# Side-chain swaps in a nanobody against a TfoX-domain protein

The target is a TfoX N-terminal domain-containing protein from Verrucomicrobiota.

Target sequence: MRELFATRAAVVHPFAWVIEPLENEPTLVVRSMFGGKAVYLHGRFVLYLTAKTEPWCGVLVPTLREHHASLVGDRPELREHSILGKWLYLPESAATFERDAGWLVTRVRARDPRIGIEPRQKARRANQRRPHSRKQG

Starting nanobody, numbered sequentially: EVQLVESGGGQVETGGSLRLSCQASGSFSSSNRIAWFRQRPGKEREFVATINSRTGFTTYGSSVKGRFTISRDNAKSTVYLQMNSLKPEDTAVYYCYAFKSGRHSWGQGTQVTVSS

Computed backbone of the complex, before any changes:
């Protein structure tokens, strides 16, 4: 459930404009995390906005390695993040940054199964129900 | 040292127009990404508009889309916010905001008051 009523989140961030198209989505949640903004939609962690120095200046895409090839094929400016290698990264310096960020939001709104991961708390509970989890609760 | 200076605020009647200016200086004079935020009475700062002057990209918050226009005069290192069809709800302090290479800067703010 959203922290805020079904209103636009008061997001103060250089890339706040990226998620403006999601403002009326009732499941939109935005939280500050590690100096950036974690974006959740439909109960999934779908985007991370960060505006520091490289490699932390742009939009990170929570995803799985199996989706990298197809997502990069759709948007060649996406790349594996150099620190969080499981995630994809759209750097602000990309020639088509605004277009590609818009595309990501369109896919997120459409529930593209290649984008987003279960929130860490939900994933830990699922792993606890399957006892071979390395992160014991 | 102040690197972003807003001007053009003031008092205007409902339905009127104002043009805000944000002049960038120092290391931010070459910033491509400039934004306007506002803080309405009793509210948190909210996004109003942004421009990437390198690409011409612009976008707006939903409450101002169609009424406000952001633009840039490259020769003057100045970004404008043309505000038309003003409403009492637009009463706020308007802040210019720049981002460049991981650095952030806010202007001091300029008051806009829209009377009924």
């Amino acid at each position: 459930m959203r922290e805020l009523f079904a209103t636009r989140a008061a997001v103060v961030h250089p890339f706040a404009w990226v998620i403006e198209p999601l403002e009326n989505e009732p499941t939109l949640v935005v939280r500050s995390m590690f100096g950036g903004k974690a974006v959740y939609l439909h109960g999934r962690f779908v985007l991370y906005l960060t505006a520091k120095t490289e490699p932390w200046c742009g939009v990170l895409v929570p995803t799985l390695r199996e989706h990298h090839a197809s997502l990069v094929g759709d948007r060649p400016e996406l790349r594996e993040h150099s620190i969080l290698g499981k995630w994809l990264y759209l750097p602000e310096s990309a020639a088509t940054f605004e277009r590609d960020a818009g595309w990501l939001v369109t896919r997120v709104r459409a529930r593209d199964p290649r984008i987003g991961i279960e929130p860490r708390q939900k994933a830990r509970r699922a792993n606890q129900r399957r006892p071979h989890s390395r992160k014991q609760g | 040292e102040v690197q972003l200076v807003e001007s053009g605020g003031g008092q205007v009647e409902t339905g009127g127009s104002l043009r805000l200016s944000c002049q960038a200086s120092g290391s931010f004079s070459s910033s491509n990404r400039i934004a306007w935020f506002r803080q309405r009475p009793g509210k948190e700062r909210e996004f109003v508009a942004t421009i990437n002057s390198r690409t011409g990209f612009t976008t707006y918050g939903s409450s101002v889309k169609g009424r406000f226009t952001i633009s840039r005069d490259n020769a003057k290192s100045t970004v404008y916010l043309q505000m038309n069809s003003l409403k009492p709800e637009d009463t706020a302090v308007y802040y210019c905001y720049a981002f460049k290479s991981g650095r952030h800067s806010w202007g001091q703010g300029t008051q806009v008051t829209v009377s009924s």

All structures and outcomes here are model predictions, untested by experiment.

## Mutant 1: F57Y, Y97K

In the starting nanobody, our reference, F57 (CDR2) packs against target W17 and E98, and Y97 (CDR3) against target P14. What do an added hydroxyl and a lysine do?

Result: Computed binding drops sharply. No reliable pose emerges, perhaps because both swaps make packing surfaces more polar.

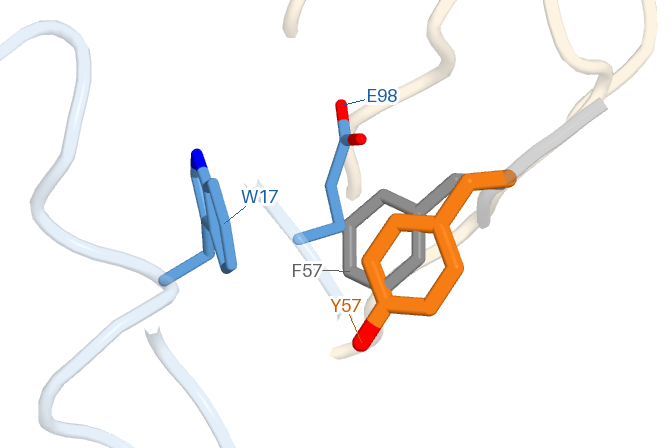
F57Y overlaid on the reference pose near target W17 and E98, with the old side chain gray, the new orange and the target blue. Only one of the repeated predictions is pictured each time, with dashes for its possible hydrogen bonds; only those that persist from model to model count as bonds in the text.

## Mutant 2: R33Y, T55P, Y97W, F99L

R33 (CDR1) forms salt bridges with target E92 and E98, while T55 (CDR2) grazes that E98. In CDR3, Y97 and F99 meet target P14, and F99 also reaches target A51 and C57. How do four swaps fare?

Result: The mutant is far less likely to bind, by the model. Its pose is uncertain; losing arginine's charge may contribute.

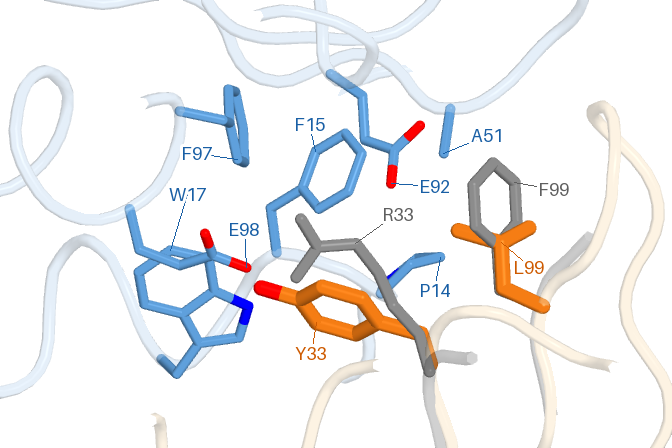
R33Y and F99L overlaid on the reference pose near target P14, E92 and E98.

## Mutant 3: T59F, F99W

T59 (CDR2) touches target W17; F99 lies against target P14, A51 and C57. Is there room for larger aromatics?

Result: The modelled interaction gets stronger, and this becomes the reference. F59 extends to target E20 and P21. W99 adds packing on target E92 and a hydrogen bond to the target's A51 backbone, which phenylalanine's side chain cannot donate. Either swap could explain the gain.

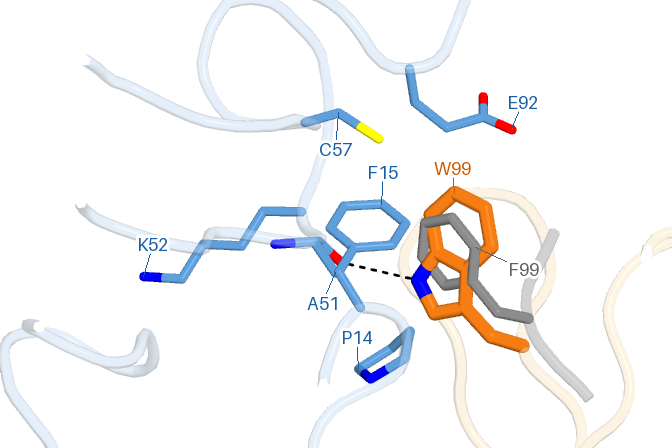
F99W near target P14, A51, C57 and E92.

## Mutant 4: T55Q, Y97H

T55 brushes target E98, and Y97 rests on target P14. What about a longer amide and a smaller ring?

Result: The pair is computed to be strongly unfavorable. Without a dependable pose, the cause is unclear.

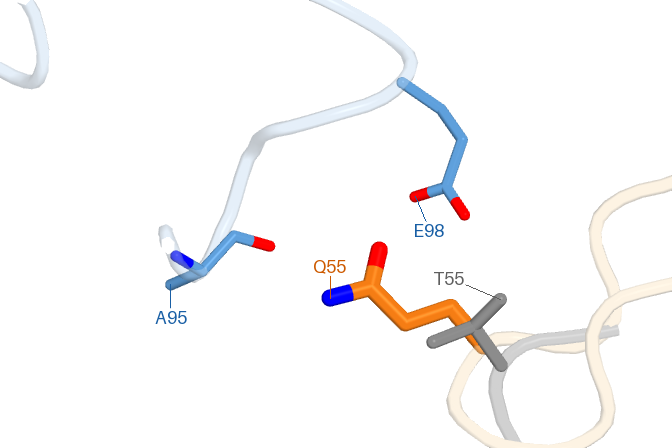
T55Q overlaid on the reference pose near target A95 and E98.

## Mutant 5: Y97A, G102Y

Y97 covers target P14, while G102 (CDR3) skims target A51 and K52. Can the tyrosine move along the loop?

Result: Computed binding goes down. Y102 packs against target K52 and T53, and R33 gains target F15. However, A97 has no steady contact and W99 loses target E92, losses that may outweigh the gains.

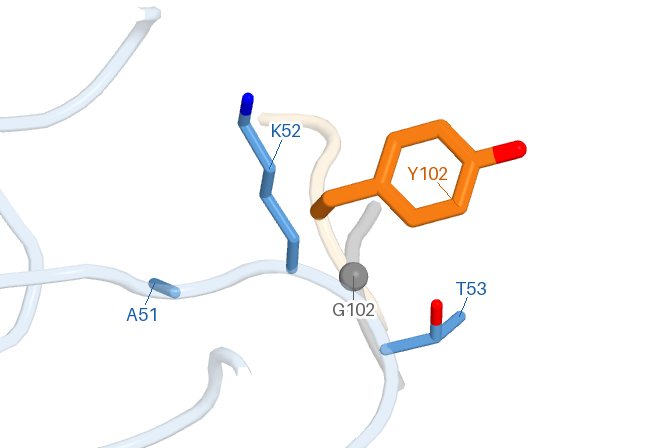
G102Y near target A51, K52 and T53.

## Mutant 6: R33W, T55S

R33 pairs with target E92 and E98 and touches target F97; T55 barely reaches target E98. Can bulk replace charge?

Result: The modelled interaction weakens. W33 packs more widely, reaching target F15 and W17, and hydrogen-bonds to target E92. S55 takes over N52's hydrogen bond to target E98, and W99 loses target E92. Both salt bridges vanish, suggesting that these acids prefer a cation.

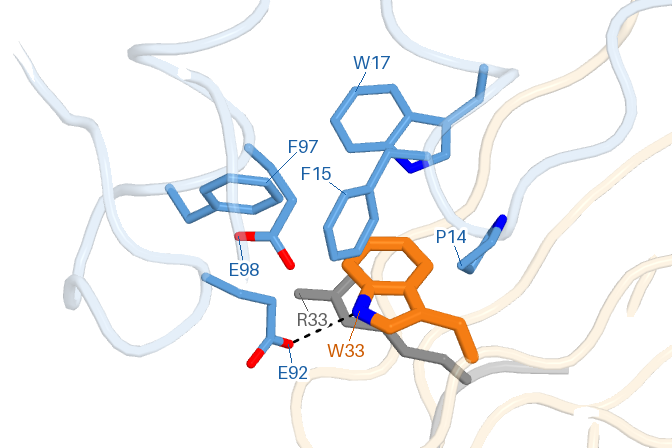
R33W near target F15, W17, E92 and E98.

## Mutant 7: F59W, Y97Q

F59 spans target W17, E20 and P21, and Y97 meets target P14. What happens with tryptophan and glutamine?

Result: By the model, binding is much less likely. No trustworthy pose shows which swap matters.

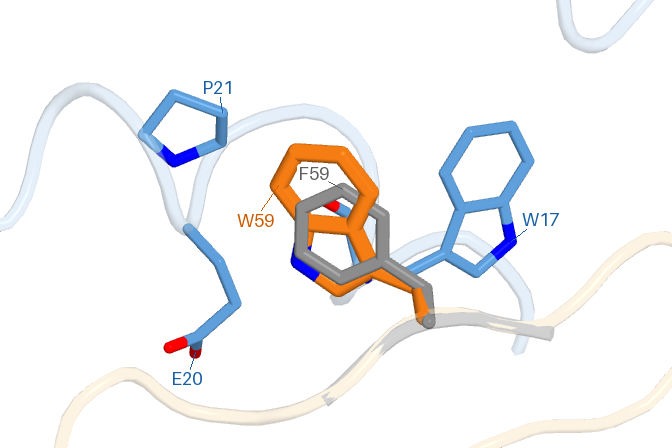
F59W overlaid on the reference pose near target W17, E20 and P21.

## Mutant 8: T50S, F57L, F59W, G102D

CDR2 residues T50, F57 and F59 all touch target W17; G102 sits near target K52. What follows from reshaping this cluster and adding an acid?

Result: Computed binding falls steeply. The pose is unresolved, possibly because the fit around target W17 is disturbed.

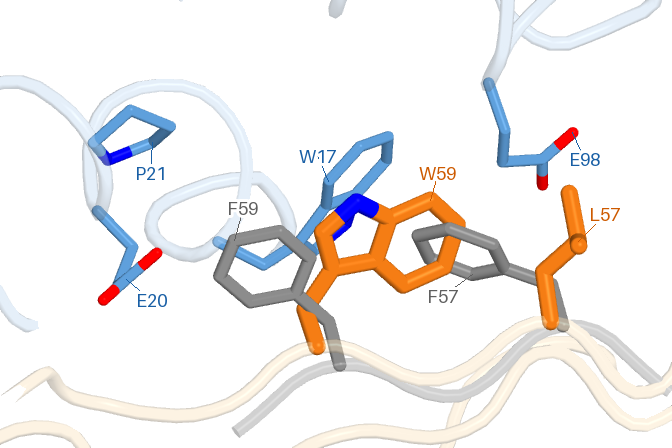
F59W and F57L near target W17, E20, P21 and E98.

## Mutant 9: N52R, F57R

N52 (CDR2) hydrogen-bonds to target E98, and F57 packs against target W17 and E98. Do arginines suit this acidic neighborhood?

Result: The swaps are computed to be highly unfavorable. No convincing pose remains; extra charge may be a poor substitute for aromatic packing and a short hydrogen-bonding side chain.

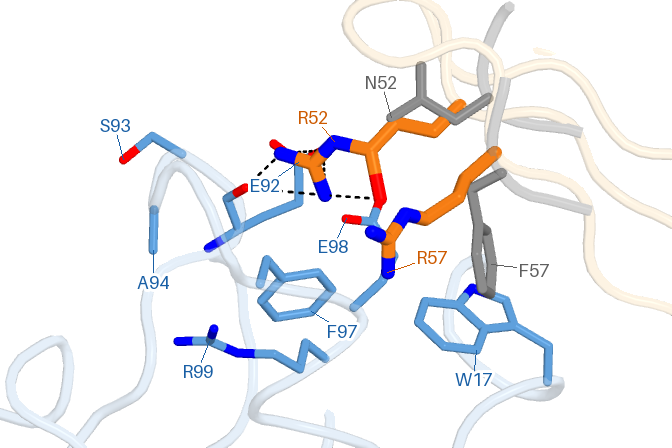
N52R and F57R near target W17, E92 and E98.

## Mutant 10: F59T, W99Y

F59 covers target W17, E20 and P21. W99 packs across target P14, A51, C57 and E92 and bonds to the A51 backbone. Will smaller side chains serve?

Result: The modelled interaction gets much weaker. T59 keeps only target W17. Y99 loses target E92 and hydrogen-bonds to the target's K52 backbone instead. Reduced coverage at either site may be responsible.

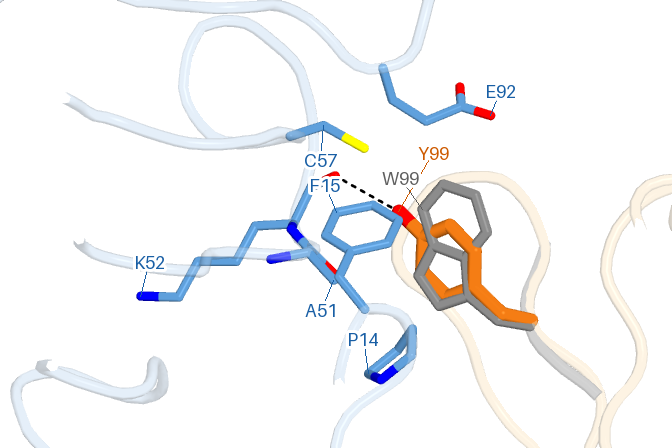
W99Y near target P14, A51, K52 and E92.

## Mutant 11: F59T, H104E

F59 lies along the target's W17 helix, and H104 (CDR3) touches target P14. What if the threonine comes with a glutamate?

Result: Computed binding is essentially unchanged, and the reference stays. T59 again keeps only target W17, and E104 has no steady contact. This points toward W99Y as mutant 10's main problem, although H104E could be offsetting a cost of F59T.

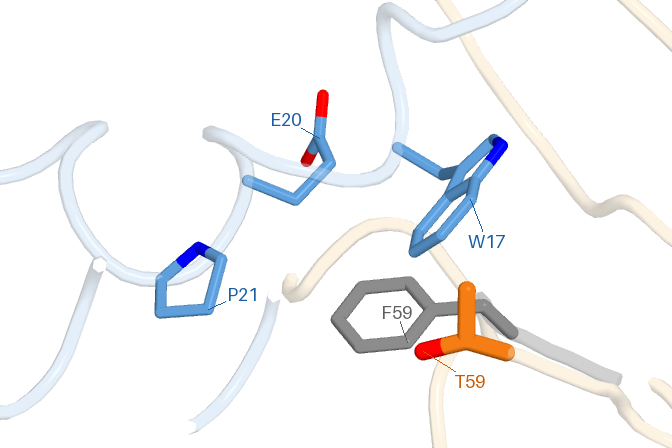
F59T near target W17, E20 and P21.

## Mutant 12: N32R, F59T, W99Y, S101P

N32 (CDR1) has no steady contact, and S101 (CDR3) grazes target T53. F59 and W99 cover the target's W17 and P14 patches. How does this combination fare?

Result: It is much less likely to bind, by the model. P101 reaches target C57, but R32 finds no partner, T59 keeps only target W17, and Y99 holds just target P14 and F15. Framework F37 loses target V12. Removing W99 is again a plausible cause.

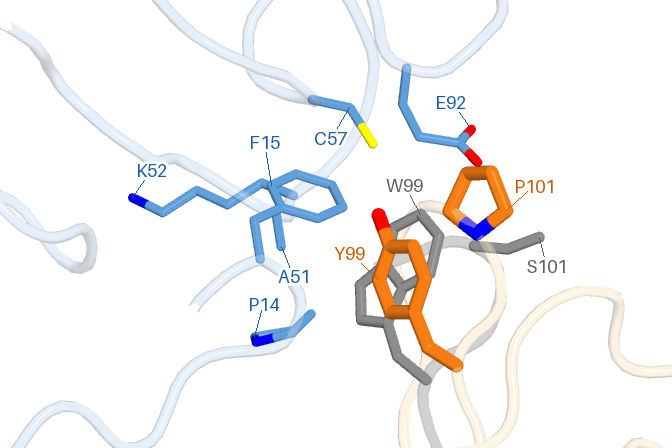
W99Y and S101P near target P14, F15 and C57.

## Mutant 13: I34R, H104E

I34 (CDR1) makes no lasting target contact; H104 touches target P14. What do two new charges do?

Result: Computed binding goes up, making this the reference. Neither new side chain steadily touches the target, though framework R45 now packs against target V12. The contacts leave the gain largely unexplained.

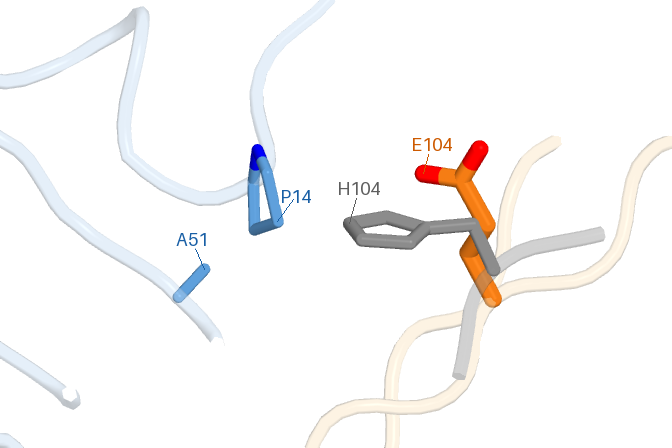
H104E near target P14 and A51.

## Mutant 14: F57W, F59V, S101F, G102V

F57 and F59 flank target W17, while S101 and G102 lightly touch the target's A51–T53 stretch. Can bulk be redistributed?

Result: The set is computed to be very unfavorable. Its pose is unreliable; crowding or lost packing near target W17 might contribute.

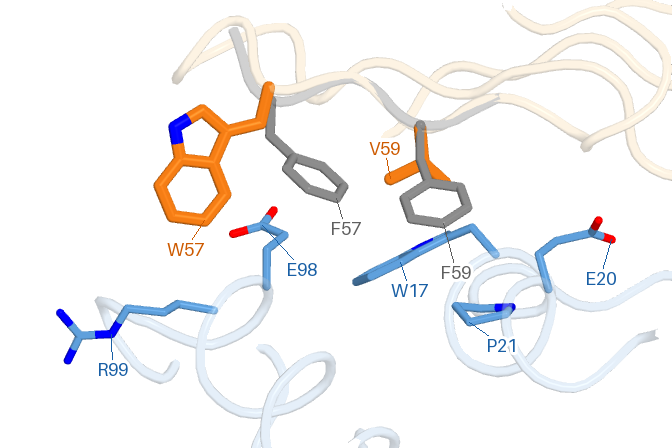
F59V and F57W overlaid on the reference pose near target W17, E20 and E98.

## Mutant 15: N32R, Y97N, K100R, S101P

N32 and K100 (CDR3) lack steady contacts, Y97 touches target P14, and S101 skims target K52 and T53. What do these swaps do alongside W99?

Result: The modelled interaction strengthens, and all four carry into the new reference. R32 forms a salt bridge with target E92, P101 packs against target C57, and G102 gains a backbone-to-backbone hydrogen bond with target K52. Proline may steady the loop, though no swap is isolated. N97 and R100 make no steady contact, so Y97's packing appears dispensable here.

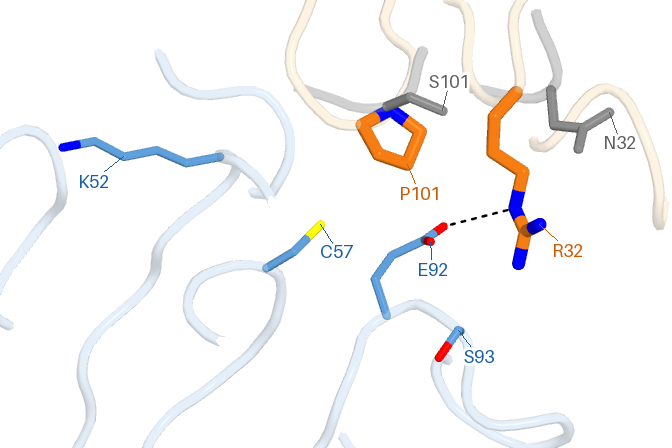
S101P and N32R near target K52, C57 and E92.

## Mutant 16: F59T, W99F, P101S, E104Y

F59 covers the target's W17 helix, W99 bonds to the target's A51 backbone, P101 meets target C57, and E104 grazes target P14. What do three reversions and a tyrosine do?

Result: Computed binding goes far down. Y104 packs against target P14, but T59 loses target E20 and P21, F99 loses target E92 and the hydrogen bond, and S101 leaves target C57. G102's backbone bond disappears, and F37 shifts from target V12 to A16. CDR3 probably grips less well.

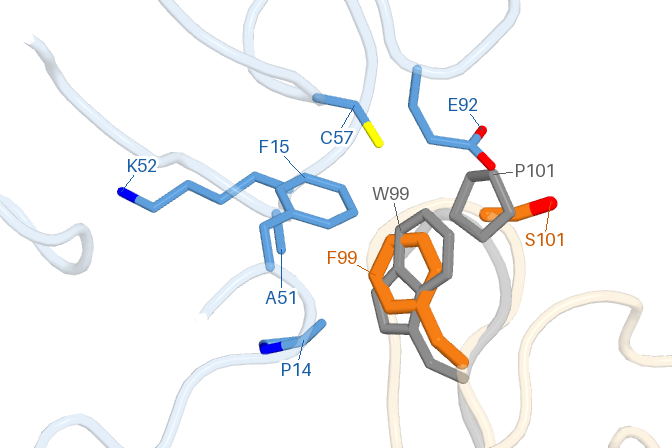
W99F and P101S near target A51, K52, C57 and E92.

## Mutant 17: R33T, T50L, N52A, W99T

R33 and N52 engage target E98, T50 touches target W17, and W99 spans the target's P14 patch. Are these side chains replaceable?

Result: The model finds binding far less likely. No credible pose forms, plausibly because salt bridges, hydrogen bonds and aromatic packing go together.

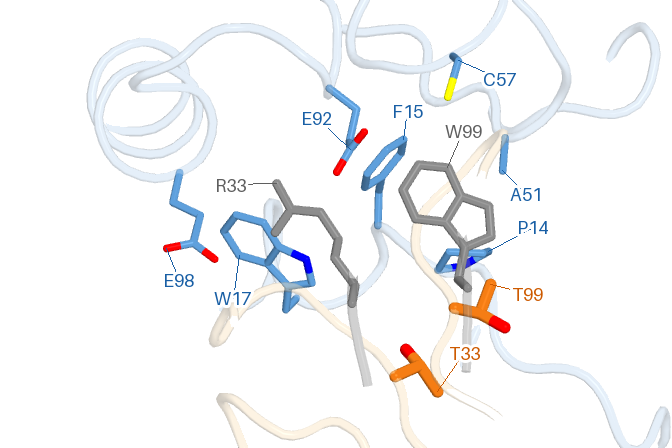
W99T and R33T overlaid near target P14, A51, E92 and E98.

## What the target wants

Mutant 15 is the best design, with a confidently modelled interface and far better predicted binding than the start. It carries N32R, I34R, T59F, Y97N, F99W, K100R, S101P and H104E.

Final sequence: EVQLVESGGGQVETGGSLRLSCQASGSFSSSRRRAWFRQRPGKEREFVATINSRTGFTFYGSSVKGRFTISRDNAKSTVYLQMNSLKPEDTAVYYCNAWRPGRESWGQGTQVTVSS

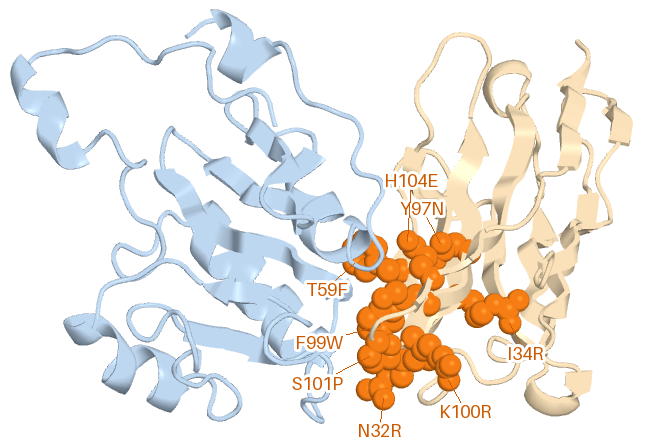
The final complex, with the target pale blue, the binder pale orange and changed side chains as orange spheres.

The predictions favor tryptophan at binder position 99, covering target P14, F15, A51, C57 and E92 and bonding to the A51 backbone. Nearby, they favor P101 against target C57, with G102's backbone meeting target K52.

Target E92 and E98 appear to want arginine at 33, supported by R32 and the neutral N52. Around target W17, the favored set is F47, T50, F57 and F59, with weaker evidence for F59. Framework F37, R45 and W106 cover target V12, and S62 hydrogen-bonds to target E23; these were never swapped.

The predictions argue against shrinking W99, removing R33's charge or replacing F57. Every mutant doing so fares worse, though always with other swaps present. Added contacts alone do not ensure better computed binding.